Side-chain changes in a minibinder against a YciI family protein

The starting design is a helical minibinder of 88 residues, modelled against a largely helical patch of a YciI family protein from Acaricomes phytoseiuli.

Starting design: NLNEPLSEEEEVELVEEFRALVREVAREMGYDVSDPGIFSSIMRRIRERAREKGSFREFVRRVVGSPNPRDILRRMIERVRREMEAAQ

Target: MSFYAVEYSYSPSTAEPRANQRPEHLAWLQEHEKAGNLLASGRYATDSGALLIWKAQDESALRGLLDQDPYAHSQLIHALRIEEWLPTLGPFDSSGSA

Computed backbone of the complex, before any changes:
């Protein structure tokens, strides 16, 4: 299991459909939080994107999870960036020992 | 009540309940819903079909608020199944 920083970039042109579909998106995120796959999620204050912290076996497994996002189904994500993330401090700082 | 405004938190709870009902009915109909690709495909097709007649949000509220939510979902998922089989 590894940690991943996932950044969504949003276009302003999709602000309205994103707001309309936000309950579905949030329900999906909460399911993964309860399952221990999603550790944190937050939208940028400018509404330009979101930062998510995921836990997955590898990047291929992570991309399989991200493909299920209702936002992805509706093509509401302008760009996706995935980086393996090595936490040092906070509730994640023991990730390498688990 | 379908006519009352809902907070975002209340809408999220309805969608969570809806997704749980879909999993249960799909499993009863023989789908392997532990495969996230299968469940995700079913959800996407349900959303598409609900949008043909109104909105997905309205469909979720109607199903969860129904006295017979499983009957509504069984009909919808049977339609989805026929479409998936016709595409093979």
């Amino acid at each position: 299991m590894s940690f991943y920083a996932v950044e969504y970039s949003y276009s302003p042109s999709t602000a309205e459909p994103r707001a309309n579909q936000r309950p579905e998106h949030l329900a999906w995120l909460q399911e993964h939080e309860k399952a221990g796959n999603l550790l944190a999620s937050g939208r940028y204050a400018t509404d330009s994107g979101a930062l998510l912290i995921w836990k997955a076996q590898d990047e291929s497994a992570l991309r399989g999870l991200l493909d299920q996002d209702p936002y992805a189904h509706s093509q509401l994500i302008h760009a996706l960036r995935i980086e393996e993330w090595l936490p040092t401090l906070g509730p994640f700082d023991s990730s390498g020992s688990a | 009540n379908l006519n009352e405004p809902l907070s975002e938190e209340e809408e999220v709870e309805l969608v969570e309940e809806f997704r749980a009902l879909v999993r249960e009915v799909a499993r009863e109909m023989g789908y392997d819903v532990s495969d996230p690709g299968i469940f995700s495909s079913i959800m996407r097709r349900i959303r598409e079909r609900a949008r043909e007649k109104g909105s997905f949000r309205e469909f979720v509220r109607r199903v969860v608020g129904s006295p017979n939510p499983r009957d509504i979902l069984r009909r919808m998922i049977e339609r989805v199944r026929r479409e998936m089989e016709a595409a093979q």

All structures and outcomes here are computed, and none is confirmed by experiment.

Along the binder's first helix, Glu11, Val12 and Val15 cover a surface formed by target Pro23, Glu24, Leu26 and Ala27. Salt bridges flank them: binder Glu8 pairs with target Arg22, binder Glu16 with target Lys34, and binder Arg19 and Arg23 with target Glu31. From the second helix, Pro36 and Ser40 rest on target Gln68, Arg44 lies against target His73, and Arg47 pairs with target Glu24. Phe56, in the binder's third helix, meets the same glutamate.

The first variant, Glu11Met, is flagged as a change that may leave predicted affinity as it is. Glutamate and methionine both lie against target Pro23, which suggests that the carbon portion of either side chain serves and that the charge matters little.

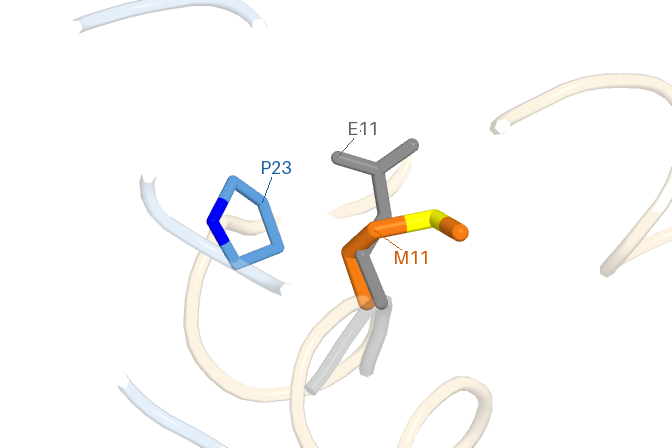
Glu11Met beside target Pro23, with the old side chain in gray, the new one in orange and the target in blue. Only one of the repeated predictions is pictured each time, with dashes for its possible hydrogen bonds; the discussion ignores those that don't recur across predictions.

With Arg44Leu, the binder's predicted hold on the target is looser. The long arginine reaches from the second helix to target His73, whereas leucine only grazes that ring. A more hydrophobic side chain apparently cannot make up for the lost reach, and Arg44 stays.

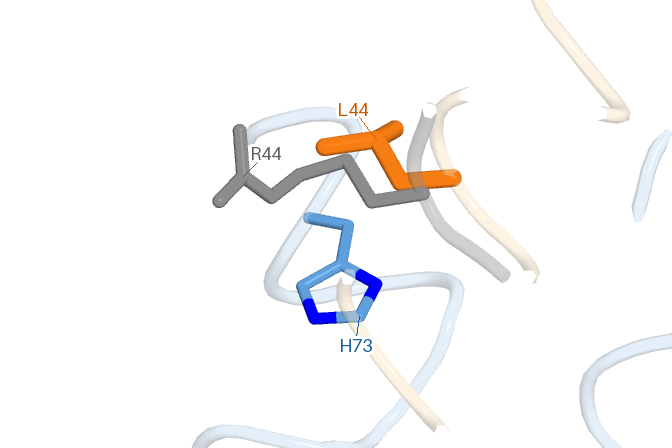
Arg44Leu shown with target His73.

Ser40Gly renders the binder far more potent in predicted binding. Serine sits against target Gln68, while glycine, which has no side chain, makes only glancing contact with target Gln68 and His73. No substantial new contact at this position explains the gain. Removing the serine may relieve crowding or spare a hydroxyl the cost of partial burial, letting the second helix settle more comfortably. This variant becomes the best design so far, and Gly40 is carried forward.

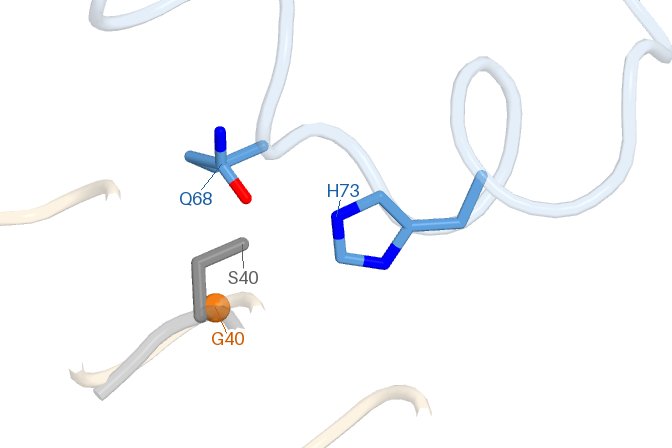
Ser40Gly shown with target Gln68 and His73.

Next assessed is Ser41Glu, whose computed binding is on par with that of the best design so far. Although it adjoins Gly40 in the binder, this position only brushes target Gln68 with either side chain. The added charge finds no partner, and the change is not kept.

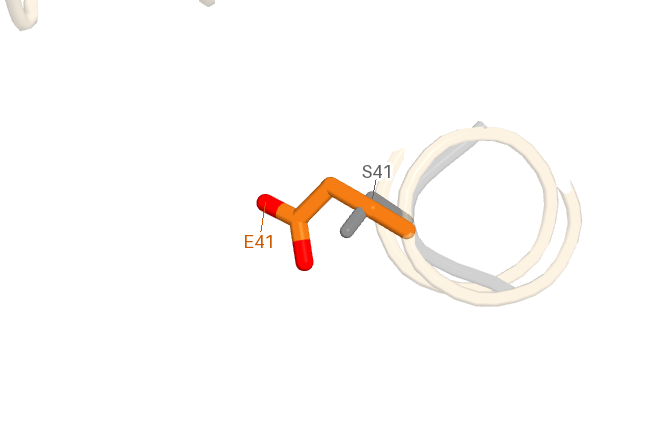
Ser41Glu, with no target residue close enough to be drawn.

For Leu14Ala, the prediction in short is likely no change in binding. Position 14 belongs to the binder's first helix, but neither leucine nor alanine keeps up a contact with the target, so the larger side chain appears dispensable to the interface. The design retains Leu14.

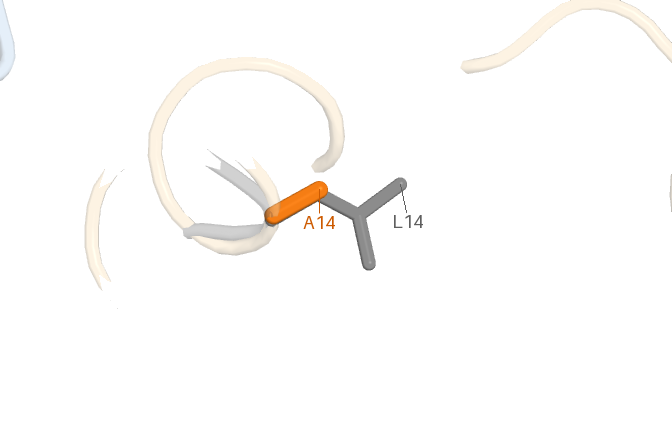
Leu14Ala, with no target residue near enough to show.

For Glu4Ala, the model expects binding to hold. The residue sits in a loop near the binder's amino terminus and has no lasting target contact in either form. Removing its charge breaks no interface pairing, and the variant is set aside.

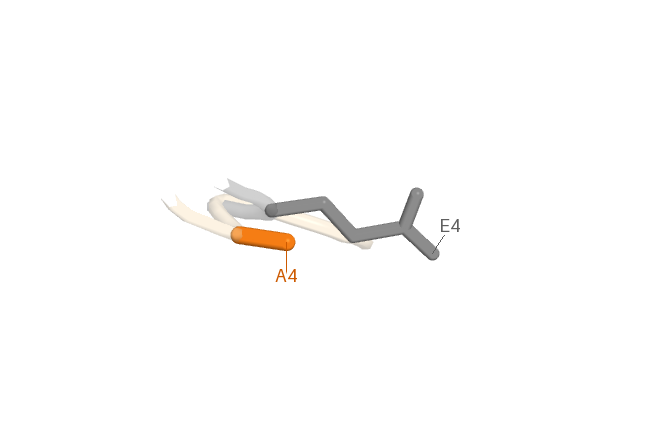
Glu4Ala, with no target residue within drawing distance.

The combination of Val12Leu, Glu16Ala and Pro36Val is flagged for a large loss of predicted affinity. Binder Val12 spans target Pro23, Leu26 and Ala27, but leucine keeps only the latter two. Alanine at position 16 gives up the salt bridge to target Lys34 and merely skims target Ala27 and Gln30. Binder Pro36, which rests on target Leu65 in the best design so far, becomes a valine that hardly reaches target Gly64 and Leu65.

Elsewhere, binder Asp35 gains a contact with target His32, but binder Glu8 comes away from target Leu26, and binder Val15 from target Ala27. The first helix seems less well seated, although the loss cannot be assigned to any one change. None is kept.

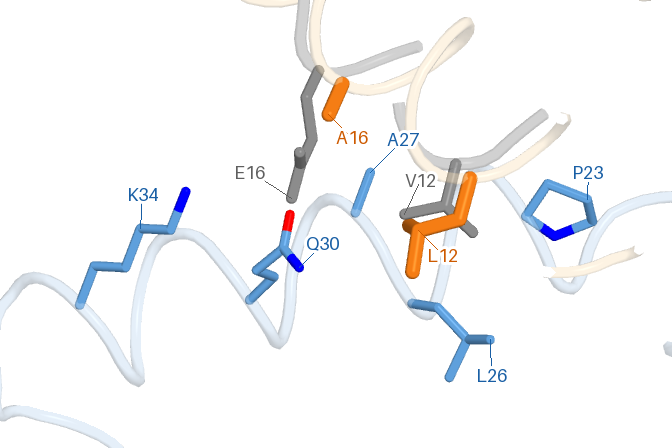
Val12Leu and Glu16Ala shown with target Pro23, Leu26, Ala27, Gln30 and Lys34.

The change Arg47Tyr makes the modelled hold on the target far looser. Arginine forms a salt bridge with target Glu24 and a hydrogen bond to target His73. Tyrosine still lies against Glu24 and makes a hydrogen bond to target Gln21, and binder Arg57 gains a contact with target Pro23. These neutral contacts seem a poor substitute for a positive charge beside the carboxylate, and Arg47 stays.

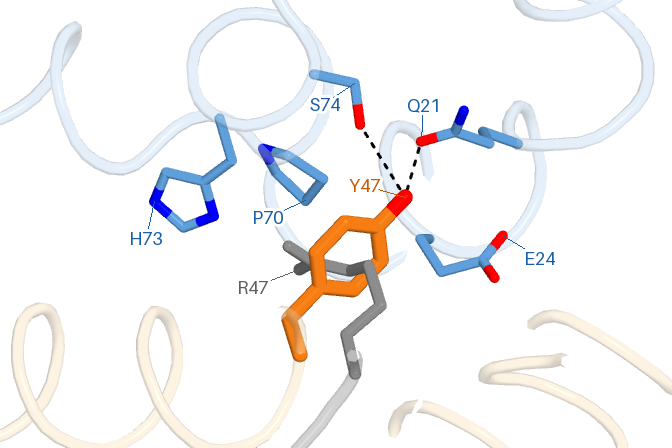
Arg47Tyr shown with target Gln21, Glu24, Pro70, His73 and Ser74.

Together, Glu16Leu, Ala20Lys and Ile77Leu render the binder more potent in predicted binding. Leucine at position 16 forfeits the salt bridge to target Lys34 but keeps the contact with target Ala27 and extends it to target Glu31. Binder positions 20 and 77, in the first and fourth helices, have no stable target contact before or after. Broader nonpolar packing by Leu16 is a plausible explanation, but no variant separates it from indirect effects of the other two changes. All three join Gly40 in the best design so far.

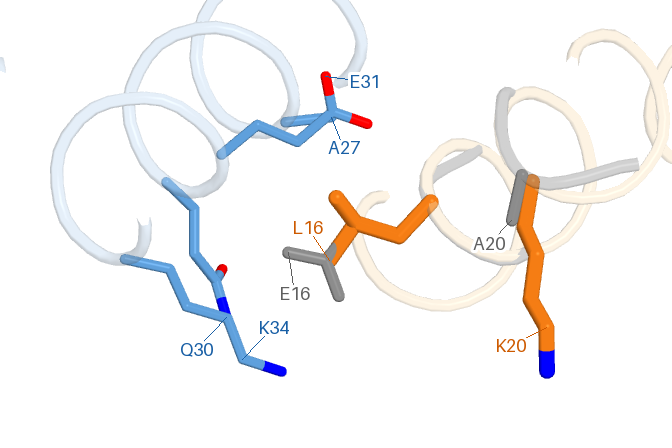
Glu16Leu and Ala20Lys shown with target Ala27, Gln30, Glu31 and Lys34.

The Arg51Glu variant is assessed on this new background, and its predicted binding is about the same. Arginine donates a hydrogen bond from the second helix to target Gln21, while glutamate does not engage the target. Nearby, binder Arg47 comes to rest against that glutamine and loses its hydrogen bond to target His73. Both hydrogen bonds therefore look expendable, or else the new contact offsets them. The design keeps Arg51.

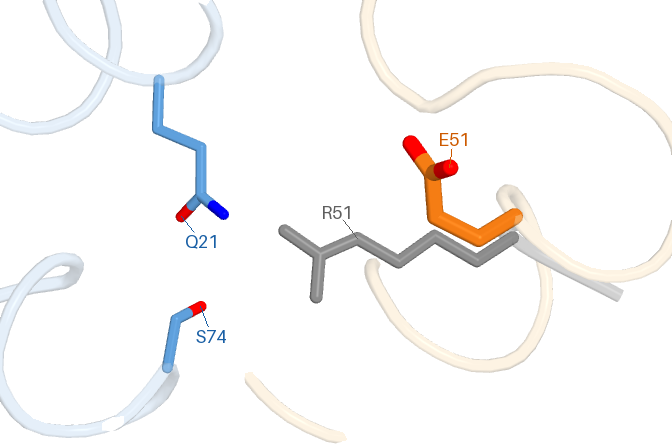
Arg51Glu shown with target Gln21 and Ser74.

In brief, Arg75Glu is predicted to bring little or no change in binding. It reverses a charge on the binder's fourth helix, where neither side chain has a regular partner on the target. It is not carried forward.

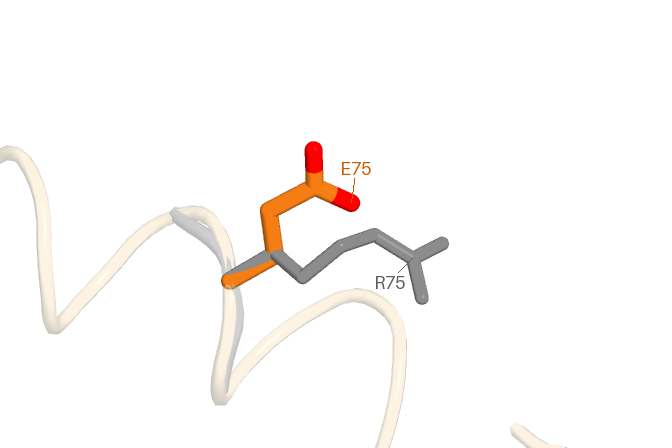
Arg75Glu, with no target residue close enough to appear.

For Phe18His, Ser41Glu and Arg79Phe together, the model expects binding to stay level. Binder positions 18 and 79, in the first and fourth helices, remain out of steady contact, and position 41 again only brushes target Gln68. Binder Arg47 adds some packing against target Glu24 without evident benefit, and the best design so far is unchanged.

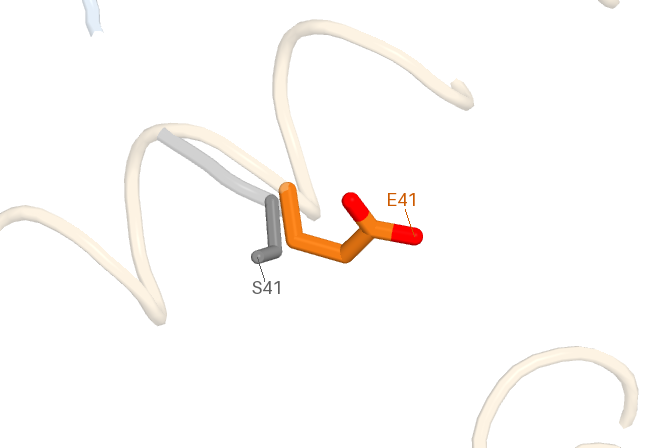
Ser41Glu from the combined variant, with no target residue near enough to draw.

Asn3Asp is flagged as possibly neutral for predicted affinity. It replaces an amide with a similarly sized carboxylate in the binder's amino-terminal loop. Neither group settles against the target, and Asn3 is retained.

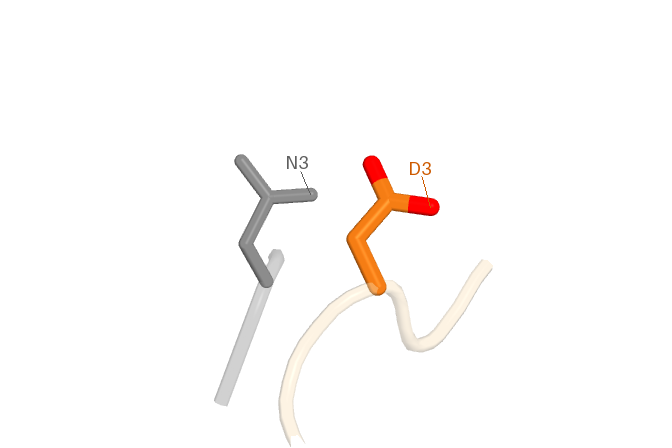
Asn3Asp, with no target residue within drawing distance.

With Phe18His, Val22Ala and Arg75Glu, the computed hold is neither tighter nor looser. Two hydrophobic side chains in the binder's first helix become more polar or smaller, and a charge in the fourth is reversed, but none of these residues consistently meets the target. The outcome does not establish how stable the altered binder would be on its own. The changes are set aside.

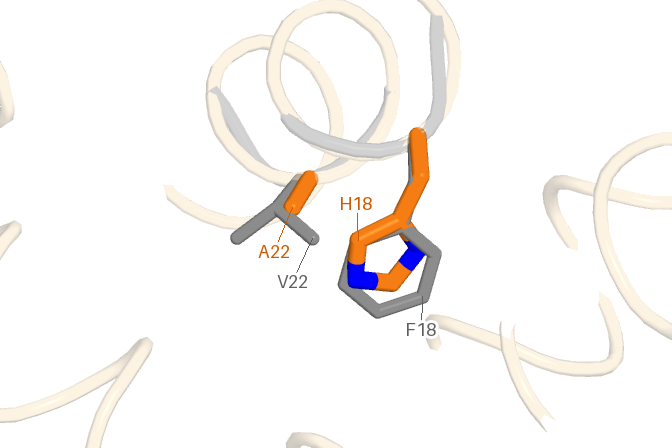
Phe18His and Val22Ala, with no target residue near enough to show.

Arg19Leu renders the binder far less potent in predicted binding. This first-helix arginine both lies along target Glu31 and forms a salt bridge with it, while leucine preserves only the packing. The charge pairing thus appears to be the valuable part. A new hydrogen bond from binder Arg44 to target His73 and a new contact between binder Arg47 and target Pro70 do not compensate, and Arg19 stays.

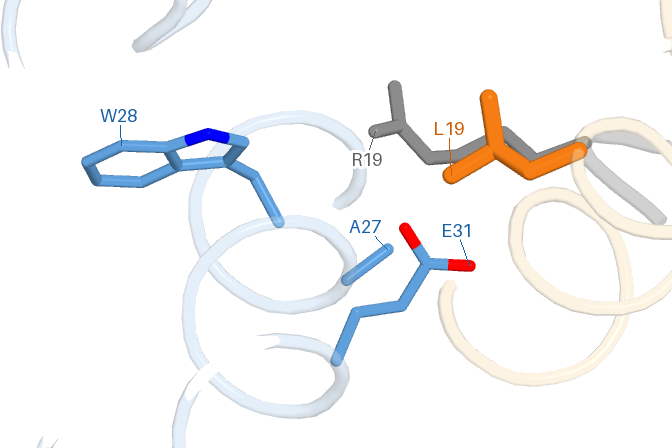
Arg19Leu shown with target Ala27, Trp28 and Glu31.

Ser41Glu is assessed alone again, now in the design carrying Leu16, Lys20 and Leu77, and its expected binding matches that of the best design so far. Contact with target Gln68 is marginal for both serine and glutamate, consistent with a tolerant position at the rim of the interface. Serine remains.

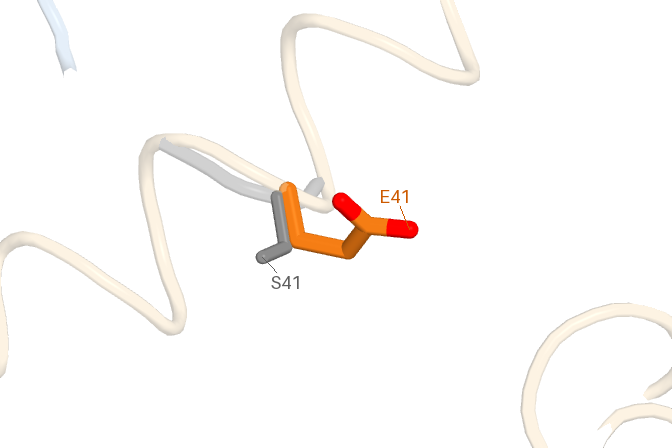
Ser41Glu, with no target residue close enough to appear.

For Glu11Tyr, Val15Ala and Arg47Tyr together, the prediction comes down to likely far worse binding. Tyrosine at position 11 rests on target Pro23, as glutamate does. Alanine at position 15 still meets target Glu24 but no longer reaches target Ala27. Tyrosine at position 47 exchanges the salt bridge to target Glu24 and the hydrogen bond to target His73 for packing and hydrogen bonds with target Gln21 and Ser74.

Binder Arg19 also gains a contact with target Trp28, and binder Arg57 with target Pro23, so new contacts alone are a poor guide to the outcome. Because Arg47Tyr causes a large predicted loss by itself, it could account for this one, which leaves the effects of its companions unresolved. The variant is dropped.

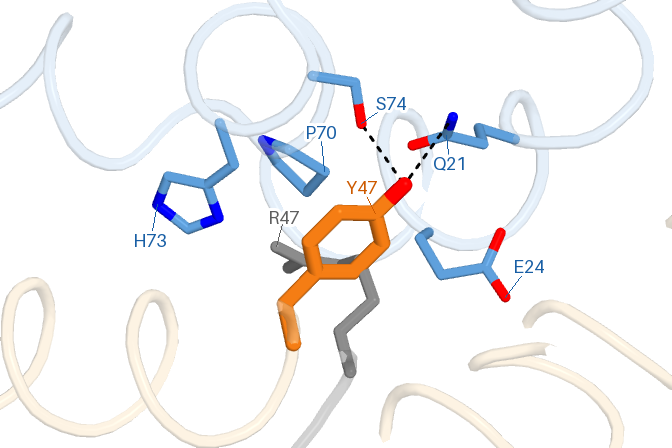
Arg47Tyr from the combined variant, shown with target Gln21, Glu24, Pro70, His73 and Ser74.

For Arg19Glu, the model expects binding to fall sharply. In place of the salt bridge, a negative charge now sits close to target Glu31. The binder shifts on the target, and its Arg47 loses the salt bridge to target Glu24, suggesting that local repulsion disturbs the wider interface. Since neutral leucine is also costly here, the simplest reading is that position 19 needs its positive charge. Arginine is kept.

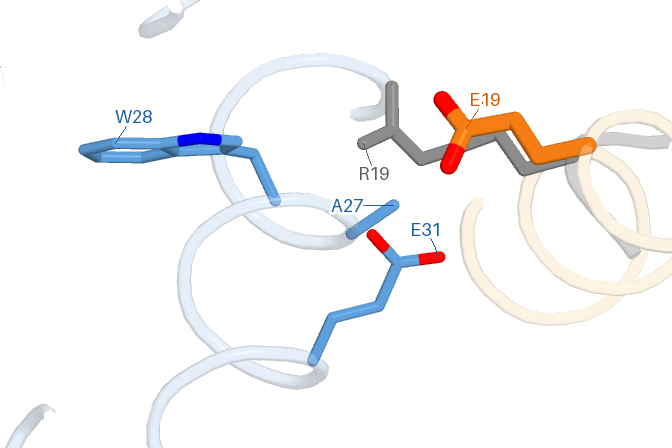
Arg19Glu shown with target Ala27, Trp28 and Glu31.

The variant combining Glu8Lys, Glu11Pro and Val15Ile is flagged for a large drop in predicted affinity. Binder Glu8 lies against target Arg22 and Leu26 and forms a salt bridge with the arginine; lysine, which shares that residue's charge, keeps none of these contacts. Proline at position 11 still touches target Pro23, but it lacks a backbone amide hydrogen and could strain the first helix. Isoleucine at position 15 retains target Glu24 and Ala27 and adds Pro23. The charge reversal and the proline are both plausible causes, though neither is tested alone, and the variant is not adopted.

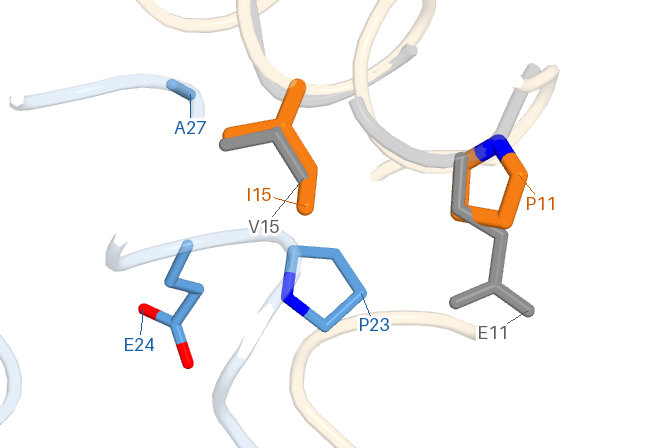
Val15Ile and Glu11Pro shown with target Pro23, Glu24 and Ala27.

The best design overall carries Ser40Gly, Glu16Leu, Ala20Lys and Ile77Leu. It is predicted to bind far better than the starting design, and its interface is modelled with confidence.

Final design: NLNEPLSEEEEVELVLEFRKLVREVAREMGYDVSDPGIFGSIMRRIRERAREKGSFREFVRRVVGSPNPRDILRRMLERVRREMEAAQ

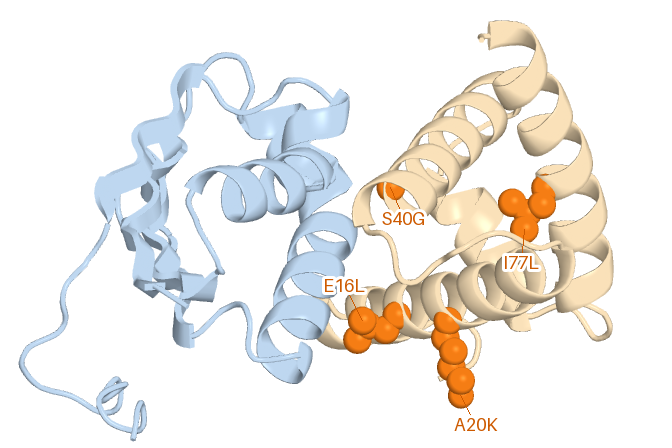
The whole final complex, with the target in pale blue, the binder in pale orange and the side chains that differ from the start as orange spheres.

The predictions favor a binder that meets two target glutamates with positive side chains: Arg19, accompanied by Arg23, at target Glu31, and Arg47 at target Glu24. In the favored design, binder Val12, Val15 and Leu16 form a nonpolar strip over target Pro23, Leu26 and Ala27, while binder Glu8 pairs with target Arg22 and binder Phe56 rests on target Glu24. The support for Leu16 comes only in company with Lys20 and Leu77. On the second helix, the predictions prefer glycine to serine at position 40 and the reach of arginine to leucine at position 44, opposite target His73.

Binder positions 41 and 51 tolerate glutamate and position 11 tolerates methionine, while changes confined to residues outside the interface bring no predicted gain. The clearest things to avoid are removing or reversing the charge at position 19 and trading Arg47 for a neutral aromatic residue. On the less certain evidence of combined changes, the predictions also disfavor a positive charge facing target Arg22, proline within the first helix, and substitutions that thin that helix's packing against the target.